Q: The target is a YcfA family protein from the Parcubacteria group: MPKKQNVTNRQFQQFLIYVGCSFKRSKGDHFVYVRPDLLRPVIVPKDNPIPQFIVRNNLKLLGMSWEEFFNIIDRM

The starting nanobody, numbered sequentially, is: EVQLVESGGGVVQPGGSLRLSCAASGFTVSILLMYWYRQAAGIERELIASINKFGLIDYVKSVKGRFTISRDNSENTMYLQMNSLRAEDTGLYYCATRTFDIRRPRLVTHWGQGTLVTVSS

Folding the sequences together gives this model.
């Protein structure tokens, strides 16, 4: 697998919609997304690019590997 | 074919315990998101616990500290240990999983038939 790439704020939000999340609200420095099968919301910072550890933690919440994420992104 | 079969429901007094099982076939329980839901009469199904392939576990507030989700990959089975049961825990308990095709992502939810838990004095 190639090294991880920077993930833009907009790209990650598009990914969340693609995998079935819904926008809930915008708060101060972040966006909030929800999905009925997740007991915690997905928090997306307004920073661009998104810090890699935040992407990693959100993917863990979603049950997705980096490989699965990039495969989806490439097909979006 | 994905199949899920719940078992372990029954009648128990308040404060009692039950262990529910969710036997899975057609997939490996460690590689998908797995869920426990419950449905009381007249209420929509409620997600109460989840475990994902990385071992991340979540509970709703009403069961946290009393219920424990786990899995046994050798038996391809997920469990829900329910302790300190209350009357409001009465309902039909379902396990569920979602499958995902990364080439054309569409989340499909697969349900078991449910197992009944009755908490009564």
């Amino acid at each position: 697998m190639p090294k991880k790439q920077n993930v833009t704020n907009r790209q990650f939000q598009q990914f969340l919609i693609y995998v079935g999340c819904s926008f809930k609200r915008s708060k101060g420095d972040h966006f909030v997304y929800v999905r009925p099968d997740l007991l915690r919301p997905v928090i997306v910072p307004k920073d661009n690019p998104i810090p890699q550890f935040i992407v990693r933690n959100n993917l863990k919440l979603l049950g997705m590997s980096w490989e699965e994420f990039f495969n989806i992104i490439d097909r979006m | 074919e994905v199949q899920l079969v719940e078992s372990g429901g029954g009648v128990v007094q308040p404060g009692g315990s039950l262990r529910l099982s969710c036997a899975a076939s057609g997939f490996t329980v460690s590689i998908l998101l797995m869920y426990w839901y419950r449905q009381a009469a007249g209420i929509e199904r409620e997600l109460i616990a989840s475990i994902n392939k990385f071992g991340l576990i979540d509970y709703v507030k009403s069961v946290k500290g009393r219920f424990t989700i786990s899995r046994d990959n050798s038996e391809n089975t997920m469990y829900l240990q329910m302790n300190s049961l209350r009357a409001e825990d009465t309902g039909l308990y379902y396990c569920a999983t979602r499958t995902f095709d990364i080439r054309r992502p569409r989340l499909v939810t697969h349900w078991g038939q449910g197992t009944l838990v009755t908490v009564s004095s």

A: All structures and binding effects here are computed estimates that await experimental confirmation.

Q: What happens with binder Asn52 to Phe and Phe100 to Gly?

A: Asn52 in CDR2 hydrogen-bonds to the target's Lys60 backbone and touches its Gly63, while Phe100 in CDR3 rests against target Val19 and Ile72. The modelled interface deteriorates sharply. No reliable pose emerges, and losing either the hydrogen bond or the aromatic packing could be responsible.

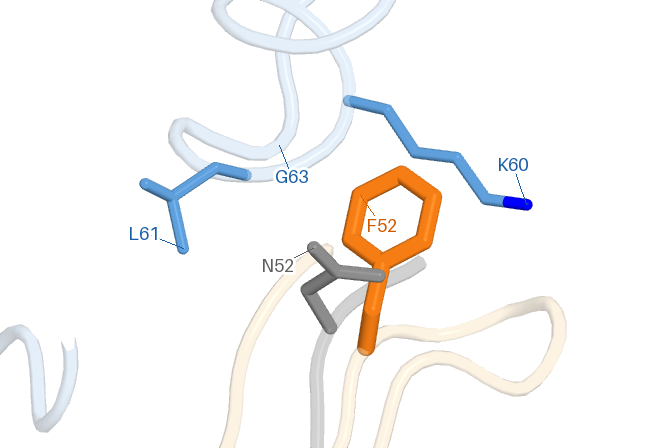
Asn52 to Phe, overlaid on the earlier pose, with the old side chain gray, the new orange, and target Lys60, Leu61 and Gly63 blue. Each close-up shows one of several predicted models, with close polar atoms joined by dashes; the text counts only contacts that most of the models share.

Q: And binder Leu56 to His?

A: This CDR2 leucine lies against target Arg40 and Leu61. The replacement is strongly disfavored by the calculation. Its pose is uncertain, but histidine may be too polar for this patch.

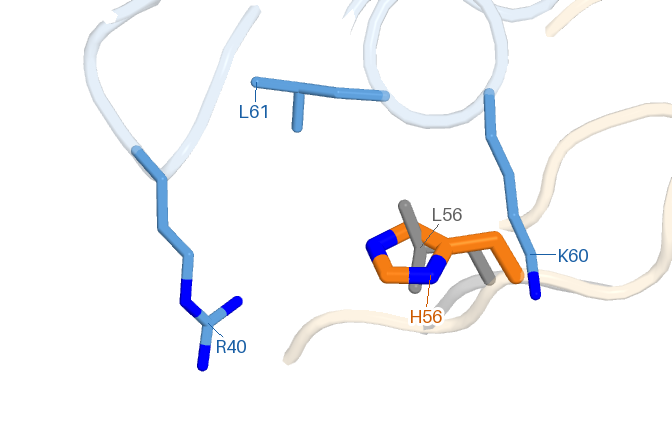
Leu56 to His beside target Arg40, Lys60 and Leu61.

Q: What about Leu56 to Phe with Pro105 to Gly?

A: Besides that leucine, this changes a CDR3 proline touching target Tyr18. The mutant is computed to be unfavorable. It cannot be placed confidently; the ring may fit poorly, or glycine may loosen the loop.

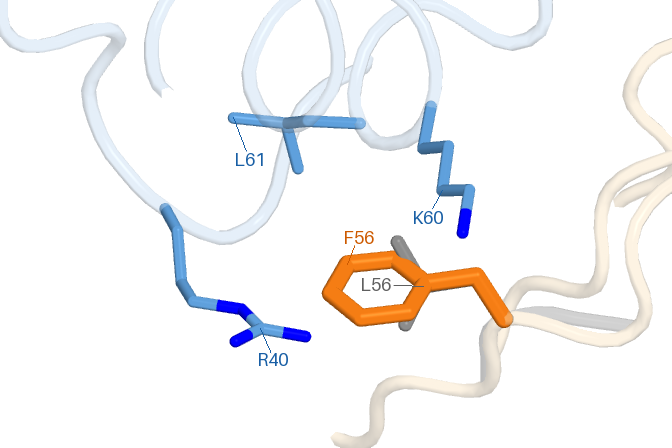
Leu56 to Phe near target Arg40, Lys60 and Leu61.

Q: How does Leu56 to Asn fare with Leu107 to Tyr?

A: Leu56 meets target Arg40 and Leu61, and Leu107 in CDR3 meets target Arg35. The calculation heavily disfavors the pair, so the start remains the incumbent. With no dependable pose, lost nonpolar packing at either site is only a possible explanation.

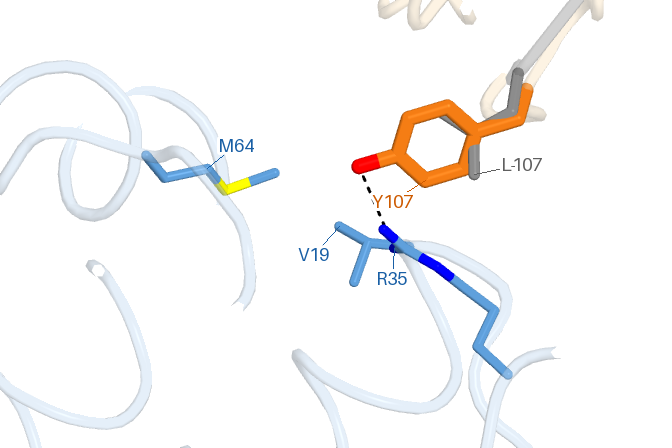
Leu107 to Tyr with target Val19, Arg35 and Met64.

Q: What does Leu32 to Tyr do?

A: Leu32 in CDR1 has no steady target contact. The modelled interface improves, and this mutant becomes the incumbent. Tyrosine makes no lasting contact either, and binder Phe54 loses touch with target Ser65, so the contacts do not explain the gain.

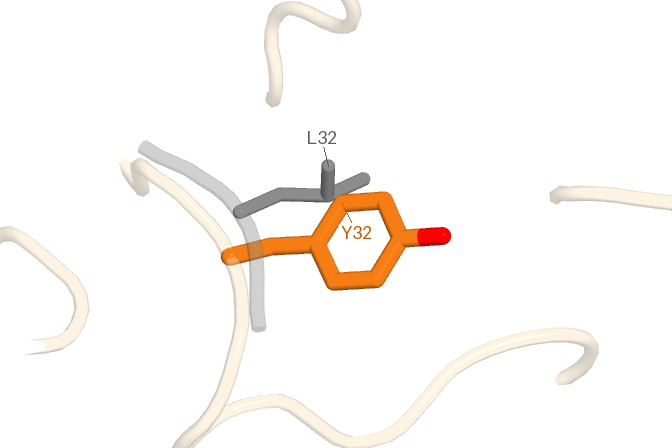
Leu32 to Tyr, with no target residue close enough to draw.

Q: And Ile102 to Ser?

A: Ile102 in CDR3 leans on target Ile72. The modelled interface is essentially unchanged in quality, and the incumbent stays. Serine gives up that contact while binder Phe54 regains target Ser65, suggesting the isoleucine's packing is dispensable here.

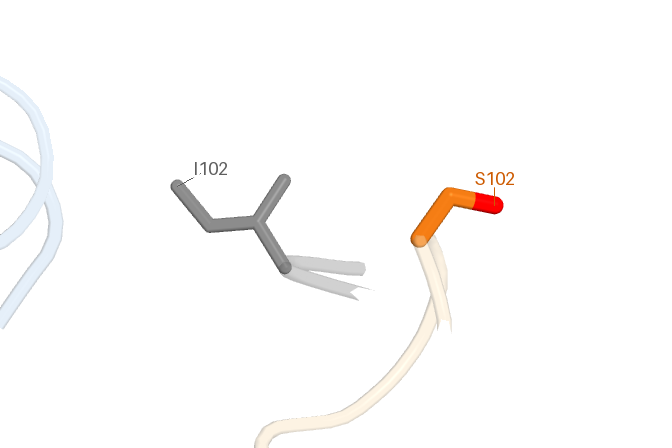
Ile102 to Ser, with the old binder overlaid on the new pose.

Q: What about Ile31 to Glu with Thr109 to Phe?

A: Neither Ile31 in CDR1 nor Thr109 in CDR3 consistently reaches the target. The pair is computed to be favorable, and both carry forward. Glu31 stays out of contact, while Phe109 lies against target Asp37. Binder Phe54 again touches target Ser65, and binder Arg98 nears target Arg35. The added aromatic packing may help, but neither replacement is tested alone.

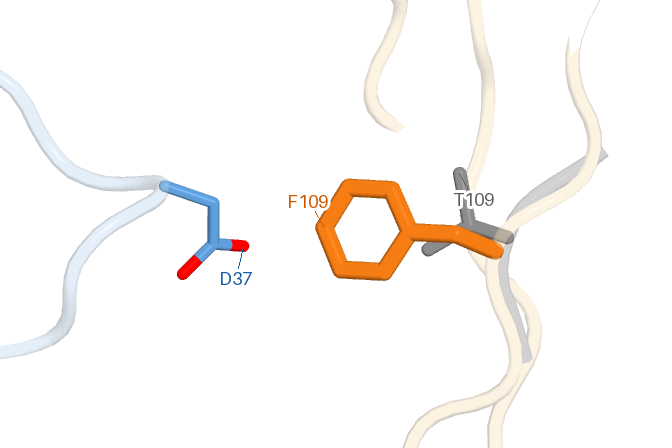
Thr109 to Phe beside target Asp37.

Q: How about Lys53 to Thr and Asp58 to Trp?

A: Both CDR2 residues form salt bridges, Lys53 with target Glu68 and Asp58 with target Arg40; Asp58 also touches target Leu39. Here the modelled interface deteriorates greatly. No convincing pose is found, plausibly because both charge pairs are removed.

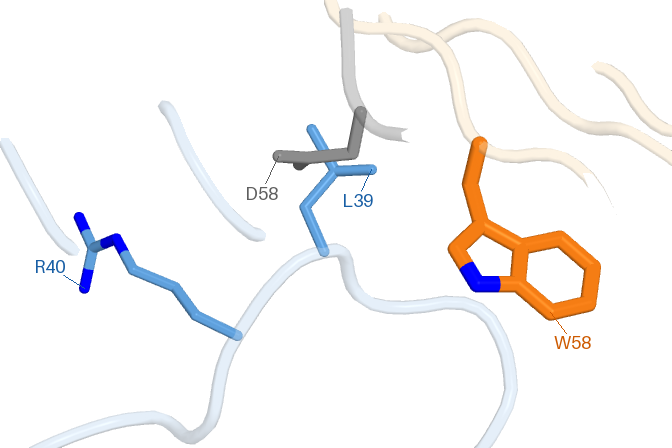
Asp58 to Trp near target Leu39 and Arg40.

Q: And Asp58 to Asn with Arg98 to Ile?

A: Asp58 pairs with target Arg40, while Arg98 in CDR3 bridges to target Asp37 but sits near the target's positive Arg35. This mutant is computed to be highly unfavorable. Asn58 keeps only target Leu39, Ile98 merely grazes the target, and binder Leu56 loses target Arg40. The missing salt bridges are a likely cause.

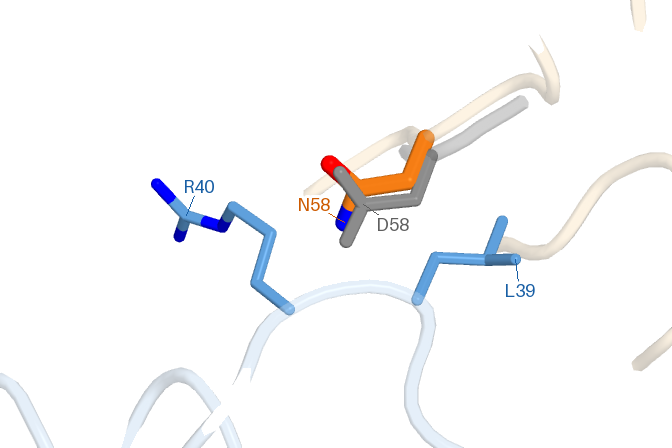
Asp58 to Asn near target Leu39 and Arg40.

Q: What comes of Tyr35 to Met with Arg98 to Thr?

A: Both binder residues engage target Asp37, Tyr35 in CDR1 by hydrogen bonding and packing, Arg98 by its salt bridge. The modelled interface improves greatly, making this the incumbent. Met35 and Thr98 both touch Asp37, and Thr98 hydrogen-bonds to it. Binder Leu33 also reaches it, binder Tyr37 hydrogen-bonds to the target's Pro36 backbone, and binder Phe109 meets that proline. Binder Asn52 and Phe100 lose target Gly63 and Ile72, respectively. Together, the smaller side chains may let the target loop settle closer, without repulsion from its Arg35.

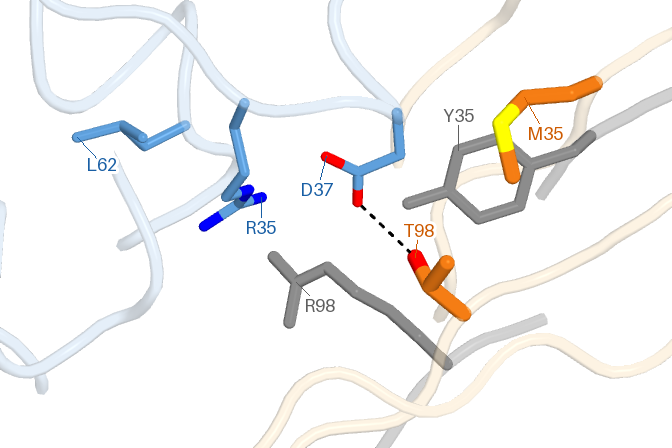
Arg98 to Thr and Tyr35 to Met with target Arg35, Asp37 and Leu62.

Q: What about Lys53 to Arg and Thr98 to Glu?

A: Lys53 pairs with target Glu68, and Thr98 bonds to target Asp37. The calculation strongly disfavors this mutant. Its pose is unresolved; glutamate may repel Asp37, though the bulkier arginine could contribute.

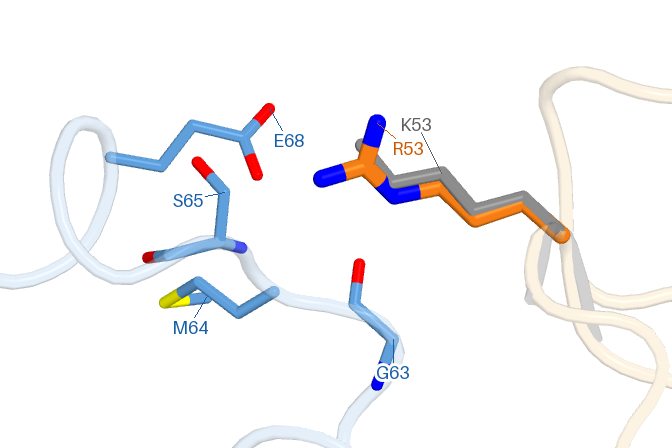
Lys53 to Arg, overlaid on the earlier pose, with target Gly63, Met64, Ser65 and Glu68.

Q: And Ile102 to Trp with Arg103 to Gln?

A: Ile102 now touches target Ile72 and Arg75 and makes a backbone hydrogen bond to target Tyr18; its neighbor Arg103 only brushes Arg75. The pair is computed to be roughly neutral and is not kept. Trp102 touches all three but lacks the hydrogen bond, and Gln103 has no stable contact. Gains and losses may cancel.

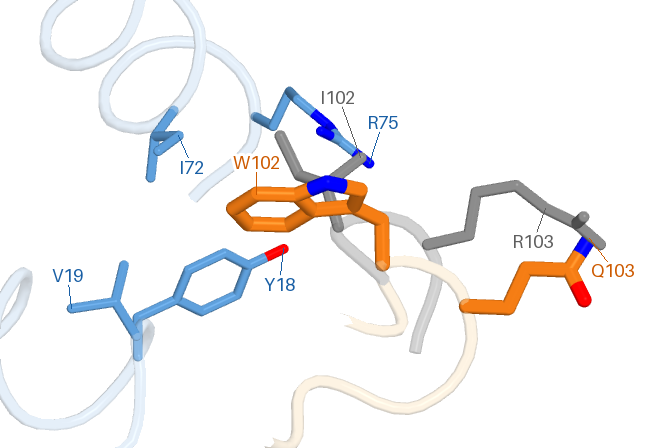
Ile102 to Trp and Arg103 to Gln with target Tyr18, Val19, Ile72 and Arg75.

Q: How do Leu56 to Trp and Phe100 to Tyr compare?

A: Leu56 contacts target Arg40 and Leu61, and Phe100 now contacts target Tyr18 and Val19. The modelled interface deteriorates. Trp56 touches target Lys60 instead, and Tyr100 retains only Val19, suggesting that one or both larger side chains fit poorly.

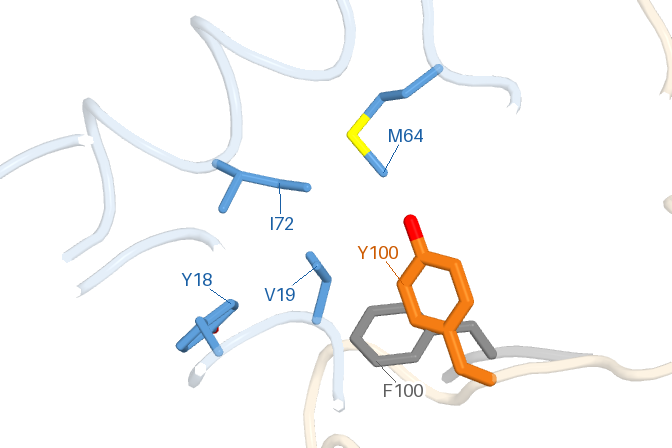
Phe100 to Tyr among target Tyr18, Val19, Met64 and Ile72.

Q: What does Leu107 to Asp do?

A: In the incumbent, Leu107 spans target Arg35, Pro36 and Asp37. The replacement is computed to be very unfavorable. Asp107 sits near target Asp37, and binder Tyr37 and Thr98 lose their hydrogen bonds to that loop. Repulsion between the acids probably unseats it.

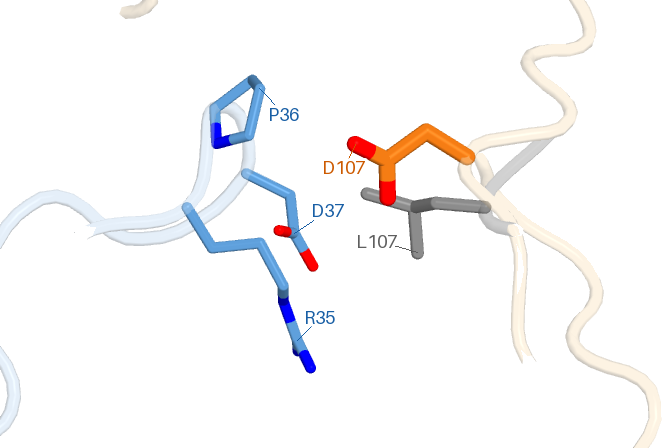
Leu107 to Asp beside target Arg35, Pro36 and Asp37.

Q: And Tyr59 to Trp with Leu107 to Ala?

A: Tyr59 in CDR2 skims target Leu39, while Leu107 covers the same target loop. This pair is disfavored by the calculation. Trp59 remains marginal and Ala107 loses steady contact, although binder Ile102 gains target Asn71. Alanine is probably too short, but its effect is not isolated.

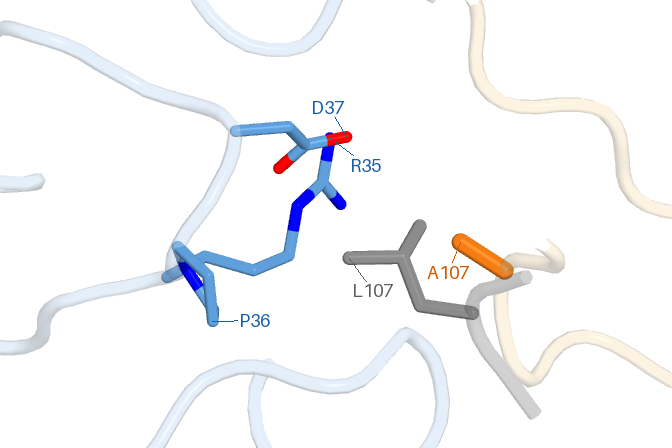
Leu107 to Ala beside target Arg35, Pro36 and Asp37.

Q: What about Leu33 to Val with Leu107 to Phe?

A: Both leucines, in CDR1 and CDR3, touch target Asp37. Against the incumbent, the modelled interface deteriorates. Val33 scarcely reaches Asp37, Phe107 lies against target Val19 and Arg35, and binder Thr98 loses its hold on Asp37. The altered shapes may spoil the fit around that loop.

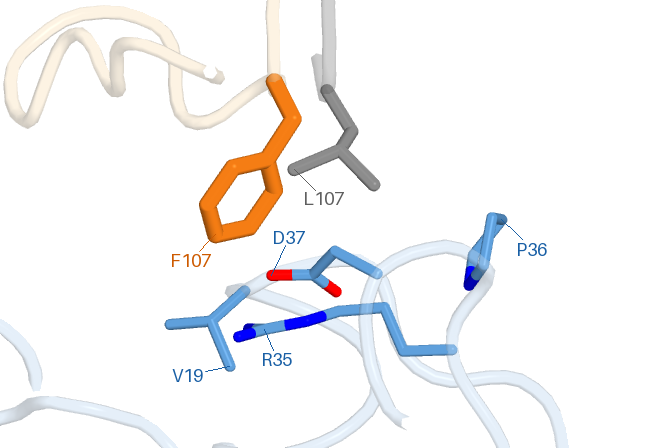
Leu107 to Phe with target Val19, Arg35, Pro36 and Asp37.

Q: Which design is best overall?

A: The incumbent, strongly favored over the start by the calculation, carries Ile31 to Glu, Leu32 to Tyr, Tyr35 to Met, Arg98 to Thr and Thr109 to Phe: EVQLVESGGGVVQPGGSLRLSCAASGFTVSEYLMMWYRQAAGIERELIASINKFGLIDYVKSVKGRFTISRDNSENTMYLQMNSLRAEDTGLYYCATTTFDIRRPRLVFHWGQGTLVTVSS

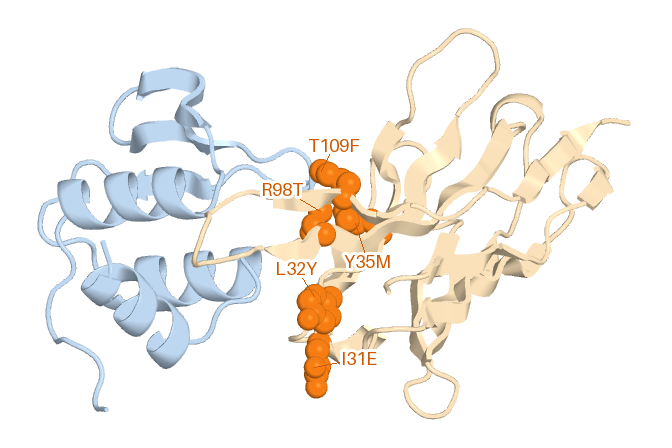
The final complex, target pale blue and binder pale orange, with side chains that differ from the start as orange spheres.

Q: What does this target want from a binder?

A: The predictions favor uncharged side chains around the target's Arg35, Pro36 and Asp37: hydrogen bonds from binder Thr98 and framework Tyr37, with nonpolar packing from Leu33, Met35, Leu107 and Phe109. In CDR2, they favor positive Lys53 facing target Glu68, negative Asp58 facing target Arg40, Asn52 bonding to the target backbone, and leucine at 56. Binder Phe54 and Phe100 supply aromatic packing, while position 102 appears tolerant.

They disfavor acids near target Asp37, mutants lacking the CDR2 salt bridges, and polar or aromatic substitutes for binder Leu56 and Leu107, although much of that evidence comes from paired replacements.